# Mutations in a minibinder designed against CheD

The target was the probable chemoreceptor glutamine deamidase CheD from bacteria.

Target sequence: MKNLLDTDLPVVNLHPGELFVAQEPTLITTLLGSCVSVCLFCPKQKTGAMCHGVMPVRSDLKIEDSFRFVDTSVRYMVEILTHGDVLCPNAGLVAKIFGGADVLDVRFGPMTDGRSIGSMNITAAREALARYHVPVSVEKVGGVHGCKLFFYTHTGDVLLRRIPRSFD

Starting binder sequence: MELEIYINFSSLEEIVEKIKKLGKGIKILIKEYDPDNKIYEVFLAANDESSDEVIEEIVDLLLNKNFEPQDEQ

Here is the predicted structure of the unmutated complex.
């Protein structure tokens, strides 16, 4: 199941609840539905990281501190990417957020606001990034279709391929 | 095939210049997503089966080359 792109880069595919912090130029891929990916890029160091969060946030981190949670994943990636510059500025990290589609069979009533399960993951990503003052340069989120995400860690570039409709 | 690409580039004109010779048989839409940070959105859609190779060539040209954008901020 190879992507259509020809690349000389190492390729890392993330499953739900995983993340990867690149040590060298890497193509990180994942498949998204209601889950959210946050892609972090440091232009000065040309390094990046990506996560695949499944759940928005657990405020009581007492249970397992797990990369299934968007907030935990963002914190870890920021800490690692800024580690070589300890406490120093989060200067130059930029984020892109993708996914959060409403692909679950949930009916929305007219009486509620903020209804997508994917939207809770999106909100958690925004709040986690704001906590570390990481600006969001691209946010392409929501909708009702999944996508395949390709993140190039050395440039910060992202390609999205929409999941095709079923073939009849 | 339909692709959405979020890419750092020096300007809209540079994207157009880089791909203007390759557009046969596909739809290309280039939008300024955040021009202050040099981020552009490129949509590529094939209208027929012969266009997938062209799409892949455009993607290679834009994403996986020795081109290095200057400041991203």
């Amino acid at each position: 199941m190879k992507n259509l792109l020809d690349t000389d880069l190492p390729v890392v595919n993330l499953h739900p609840g995983e993340l990867f912090v690149a040590q060298e130029p890497t193509l990180i891929t994942t498949l998204l539905g209601s889950c959210v990916s946050v892609c972090l890029f440091c232009p000065k160091q040309k390094t990046g990281a990506m996560c695949h969060g499944v759940m928005p946030v657990r405020s009581d981190l007492k249970i397992e501190d797990s990369f299934r949670f968007v907030d935990t994943s963002v914190r870890y990636m920021v800490e690692i990417l800024t580690h070589g510059d300890v406490l120093c500025p989060n200067a130059g990290l930029v984020a892109k957020i993708f996914g959060g589609a409403d692909v679950l069979d949930v009916r929305f009533g007219p009486m509620t606001d903020g209804r997508s399960i994917g939207s809770m993951n999106i909100t958690a990503a925004r709040e986690a990034l704001a906590r570390y003052h990481v600006p969001v340069s691209v946010e392409k989120v929501g909708g009702v279709h999944g996508c395949k995400l390709f993140f190039y860690t050395h440039t910060g570039d992202v390609l999205l391929r929409r999941i095709p409709r079923s073939f009849d | 095939m339909e692709l959405e690409i979020y890419i750092n580039f020096s300007s809209l004109e540079e994207i157009v210049e880089k791909i203007k010779k390759l557009g046969k048989g596909i739809k290309i839409l280039i939008k300024e997503y955040d021009p202050d940070n040099k981020i552009y959105e490129v949509f590529l859609a094939a209208n027929d089966e012969s266009s997938d190779e062209v799409i892949e060539e455009i993607v290679d040209l834009l994403l996986n080359k020795n081109f290095e954008p200057q400041d991203e901020q």

All structures and outcomes described here were predicted computationally, and no binding was measured.

## E56D

The binder mutation E56D left computed binding essentially unchanged. In the binder's second helix, E56 had only grazed target L4. The shorter aspartate hydrogen-bonded to the backbone of target M1 and lay against target M1 and N3. These new contacts at the target's N-terminus brought no evident advantage, and the starting design remained the baseline.

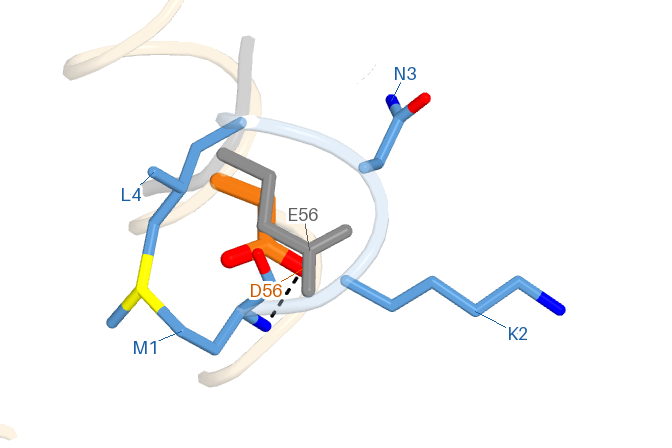
E56D beside target M1, K2, N3 and L4, with the old side chain in gray, the new one in orange and target residues in blue. Each close-up shows one of several predicted models, with close polar atoms joined by dashes; the text goes by what most predictions agree on, which may be fewer bonds.

## I39V and E41D

The predicted effect of I39V with E41D was negative. Both positions lay in the binder's third strand, where I39 had rested against target S137 and V138, and E41 had just reached target K140. The mutant could not be placed reliably on the target. Each mutation shortened a side chain by one carbon, so the strand may have lost necessary reach, although the two effects could not be separated. Neither was kept.

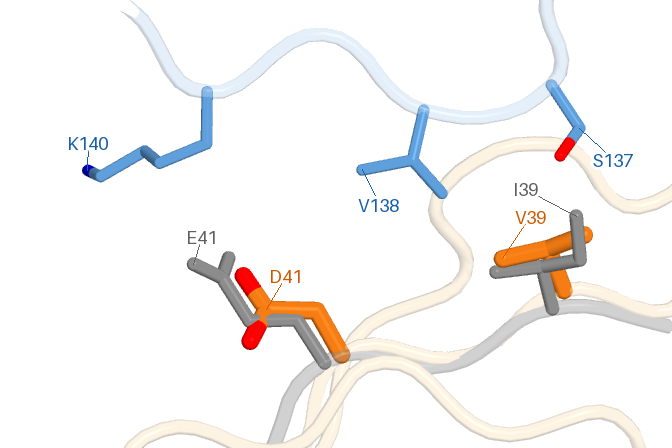
I39V and E41D with target S137, V138 and K140.

## L3V and Y6A

With L3V and Y6A, computed binding fell sharply, and no dependable binding mode emerged. In the binder's first strand, L3 had contacted target L159 and R161. Y6 had covered target F98, V138, K140 and L160 while forming a backbone hydrogen bond with target V158. Alanine can still make such a bond but cannot fill the space of an aromatic ring. Lost packing at position 6 was therefore a plausible cause, though the smaller valine may have contributed. The baseline stood.

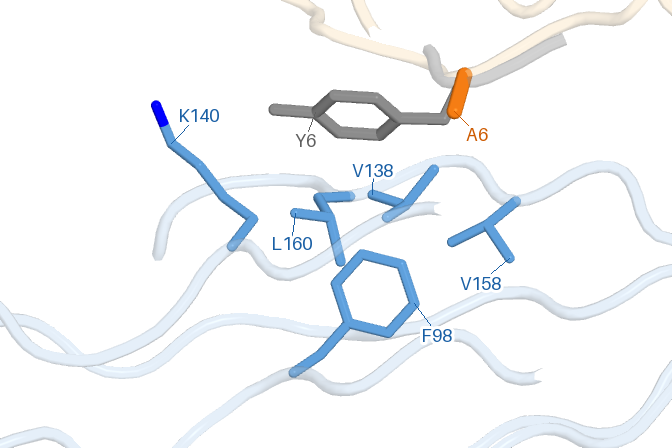
Y6A, with the mutant laid onto the baseline's pose, beside target F98, V138, K140, V158 and L160.

## N37F

The modelled interface improved with N37F. The asparagine, in a binder loop, had made no consistent contact with the target, whereas phenylalanine settled against target V94, P135 and S137. Valine and proline offer nonpolar surfaces suited to an aromatic ring, so the gain probably came from burying a patch that had gone unused. This mutant became the baseline.

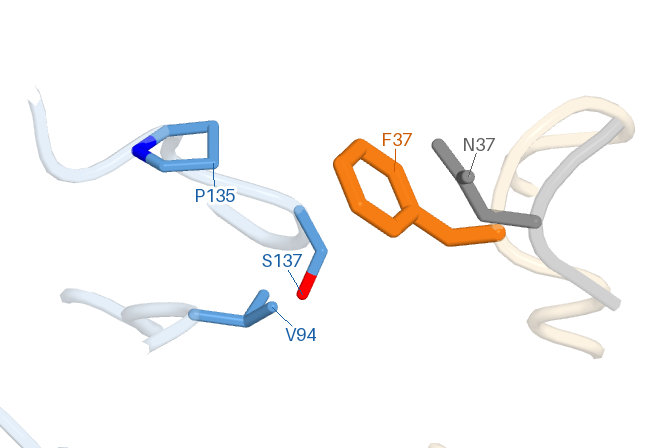
N37F with target V94, P135 and S137.

## I7Y

Computed binding went down when binder I7 was mutated to tyrosine. Both side chains, in the first strand, leaned on target D157, and the mutant also gained a contact between binder L63 and target L159. The contacts thus did not explain the decline. The bulkier ring may have been harder to accommodate here, and isoleucine was retained.

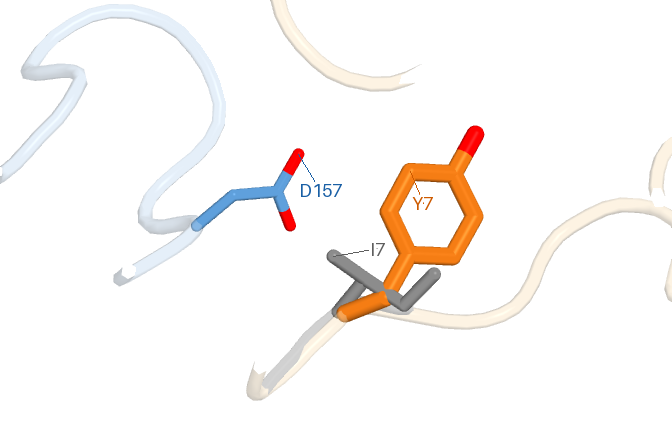
I7Y next to target D157.

## M1W and E49D

Combining M1W and E49D had a negative predicted effect. The binder's N-terminal methionine had brushed target R161, while the tryptophan lay against the target's own M1. Position 49, in the binder's second helix, made no lasting target contact as either acid. Aspartate generally favors helices less than glutamate does, but the contacts offered no clear cause, and both mutations were discarded.

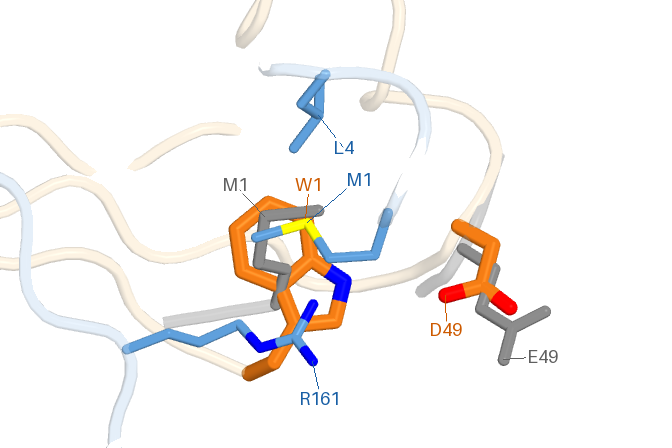
M1W and E49D, with target M1, L4 and R161 drawn.

## Y33H and D34E

The mutant carrying Y33H and D34E showed a deterioration of the modelled interface. In the binder's second strand, Y33 had packed against target V138 and K140 and hydrogen-bonded to the backbone of target E139. Histidine preserved only the V138 contact. At position 34, glutamate made fuller contact with target S137 than aspartate had, while binder E56 lost its contact with target N3. The shorter reach of histidine was a likely, though not isolated, cause of the decline. The baseline did not change.

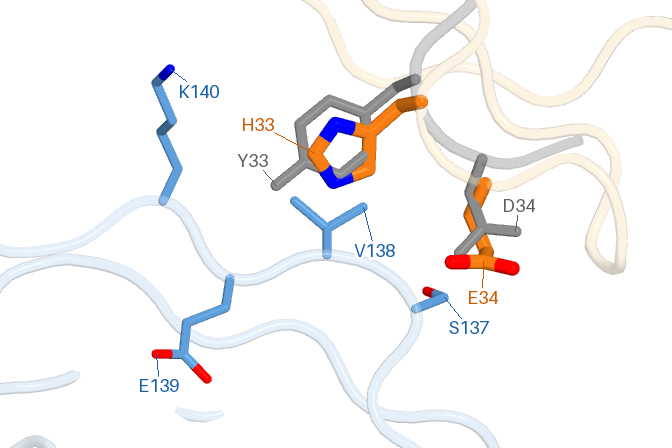
Y33H and D34E alongside target S137, V138, E139 and K140.

## F37T and E41Q

For F37T together with E41Q, computed binding dropped. Threonine in the binder loop gave up the ring's contacts with target V94 and P135 and scarcely met target S137. In the third strand, E41 had formed a salt bridge with target K140 in the baseline, and the neutral glutamine found no stable partner. Binder E4 switched its salt bridge from target R162 to K140, and binder Y6 lost contact with target L160. The loss of either nonpolar burial or charge pairing could have been responsible, and the mutant was set aside.

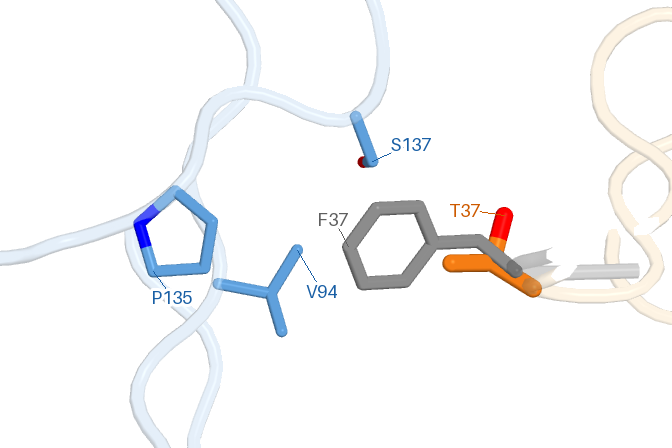
F37T with target V94, P135 and S137.

## I7V

The predicted effect of I7V was neutral. Valine sat against target D157 just as the binder's isoleucine had. Taken with I7Y, this suggested that the position suited a compact, β-branched side chain, as strands often do, and that isoleucine's extra carbon mattered little. The baseline kept I7.

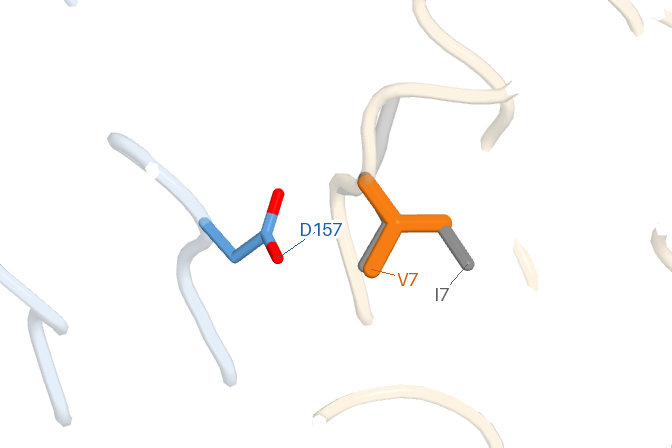
I7V next to target D157.

## E4K and I5Q

The modelled interface deteriorated severely with E4K and I5Q, leaving the binder without a credible placement. In the first strand, binder E4 had shared a backbone hydrogen bond with target L160 and a salt bridge with target R162, and binder I5 had rested on target L159. Lysine would bring a positive charge near the arginine, and glutamine would set a polar group against the leucine. Either mismatch could have disrupted the pairing between binder and target strands. Neither mutation was carried forward.

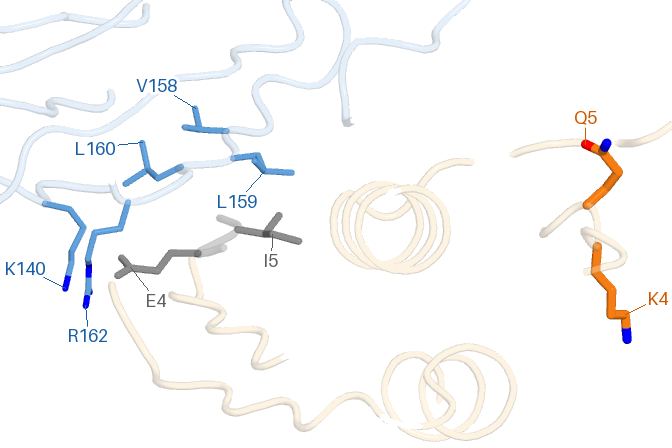
E4K and I5Q, with the mutant laid onto the baseline's pose, near target K140, V158, L159, L160 and R162.

## D34N and P69R

Computed binding went up with D34N and P69R. In the binder's second strand, D34 had made only glancing contact with target S137, whereas asparagine hydrogen-bonded to that residue's backbone. Unlike an acidic side chain, an amide can donate a hydrogen bond, which may have suited this site. Position 69, in a binder loop, had no persistent target contact before or after, and a salt bridge between binder K65 and target D157 disappeared. The new hydrogen bond was the most visible explanation, but an indirect effect of P69R could not be excluded. Both mutations entered the baseline.

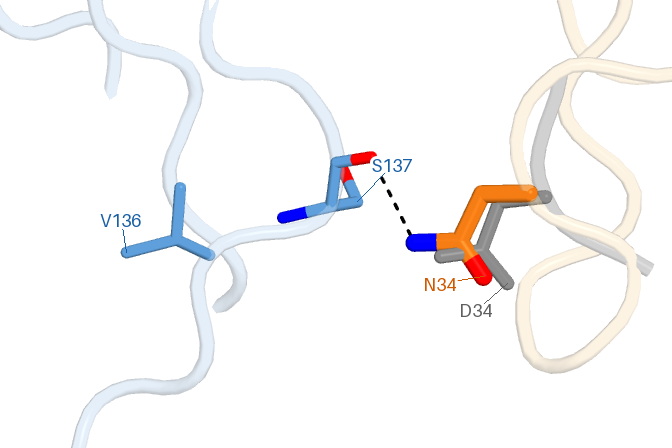
D34N beside target V136 and S137.

## E2D

E2D made no appreciable difference to the modelled interface. At the start of the binder's first strand, both acids only skimmed target L160, R161 and R162. Shortening so loosely engaged a side chain, with its charge intact, apparently mattered little, and the baseline stayed as it was.

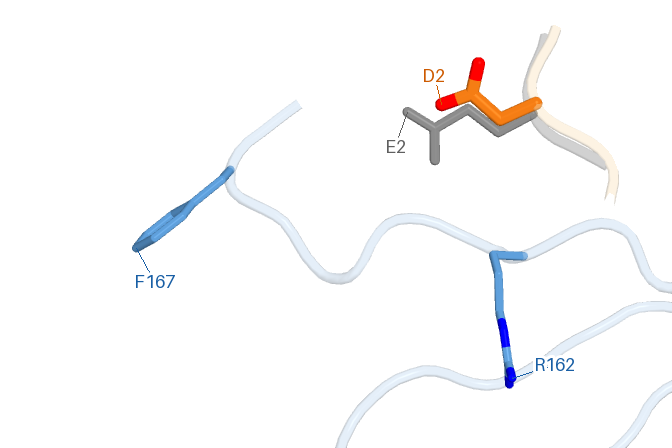
E2D with target R162 and F167.

## E2K

The mutation E2K had a positive predicted effect. The binder's lysine touched target L160, R161 and R162 as lightly as glutamate had, and proximity to arginines would not ordinarily favor a positive charge. The local contacts therefore did not account for the result. Elsewhere, binder F67 gained a contact with target L9, so the benefit may have been indirect. The mutant was adopted as the baseline.

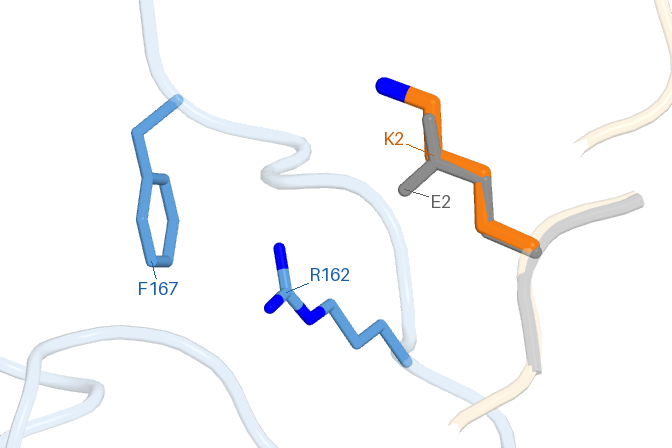
E2K with target R162 and F167.

## Y33E and N66L

A large fall in computed binding followed Y33E and N66L, and the mutant had no well-defined position on the target. Glutamate removed the second-strand tyrosine that had lain across target V138 and K140 and bonded to the backbone of target E139. Binder N66, in a loop, had not engaged the target consistently. Together with the Y33H mutant, this pointed toward a need for tyrosine at position 33, although both tests included a second mutation. The baseline was retained.

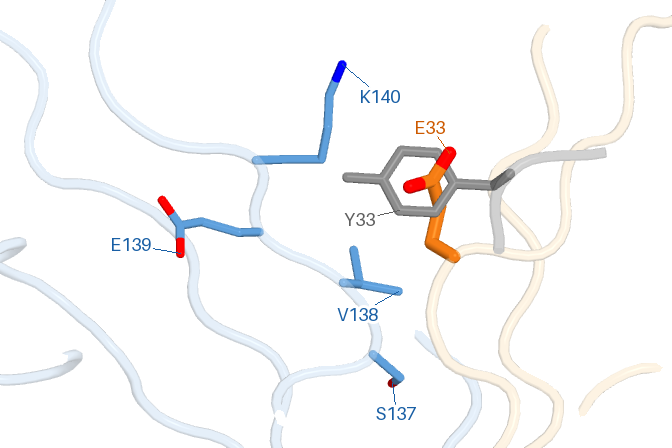
Y33E, with the mutant laid onto the baseline's pose, beside target S137, V138, E139 and K140.

## Y6F and F67K

With Y6F and F67K, the modelled interface deteriorated. Phenylalanine in the binder's first strand kept the tyrosine's contacts with target F98, V138, K140 and L160, as well as the backbone bond to target V158. In contrast, the lysine at loop position 67 lost the contacts that F67 had made with target L9 and H154. Binder E4 gained a salt bridge with target K140, while binder Y33 ceased to touch that residue. Loss of the loop's aromatic packing seemed the likelier cause, but a role for the Y6 hydroxyl remained possible. Neither mutation was kept.

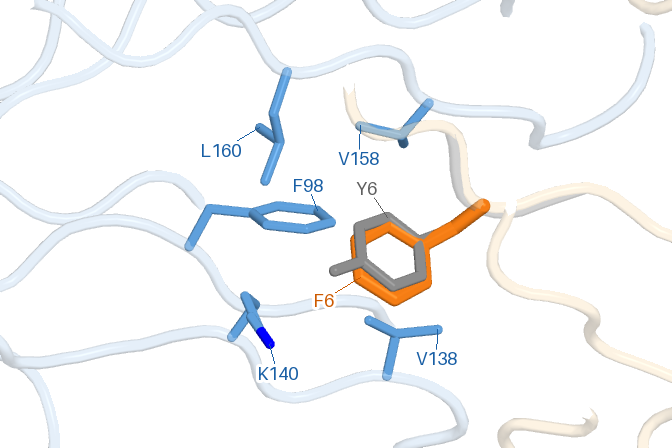
Y6F among target F98, V138, K140, V158 and L160.

## The final design

The best design carried E2K, D34N, N37F and P69R. Its computed binding was far better than that of the starting design, and its interface was predicted with confidence.

Final binder sequence: MKLEIYINFSSLEEIVEKIKKLGKGIKILIKEYNPDFKIYEVFLAANDESSDEVIEEIVDLLLNKNFERQDEQ

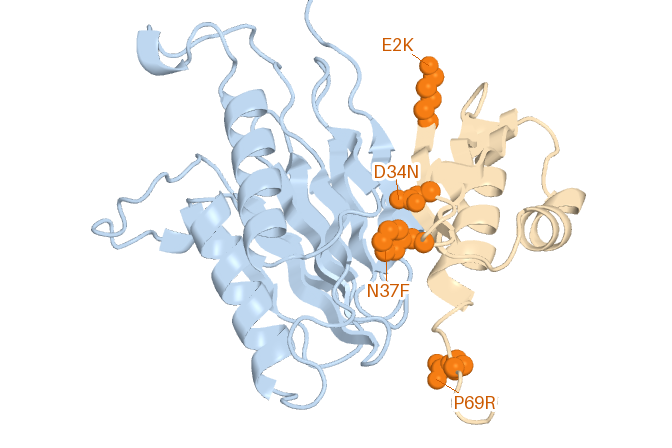
The whole final complex, with the target in pale blue, the binder in pale orange and side chains that differ from the start as orange spheres.

## What the predictions favored against CheD

The predictions favored a binder strand paired through its backbone with target D157 to L160, using binder positions 4, 6 and 8. Along this strand, the favored side chains were an acid at 4 near target R162, an aromatic ring at 6 over target F98 and V138, and a compact β-branched residue at 7. Nonpolar binder residues L3, I5, V59 and L63 surrounded target L159.

Along target P135 to K140, the models preferred binder Y33, a hydrogen-bonding amide at 34, I39, and a glutamate at 41 able to reach target K140. The clearest isolated gain at the interface came from a phenylalanine at binder position 37, against target V94 and P135. Binder F67 provided further aromatic packing on target L9 and H154, and lysine was preferred to an acid at position 2 for reasons that remained unclear.

The predictions argued against tyrosine at binder position 7. They also disfavored mutants that shortened contacting side chains in the first and third strands at 3, 6, 39 and 41, reversed the charge at 4, or put polar residues in place of I5, Y33, F37 or F67. These warnings came from paired mutations, so the share of each individual position remained uncertain.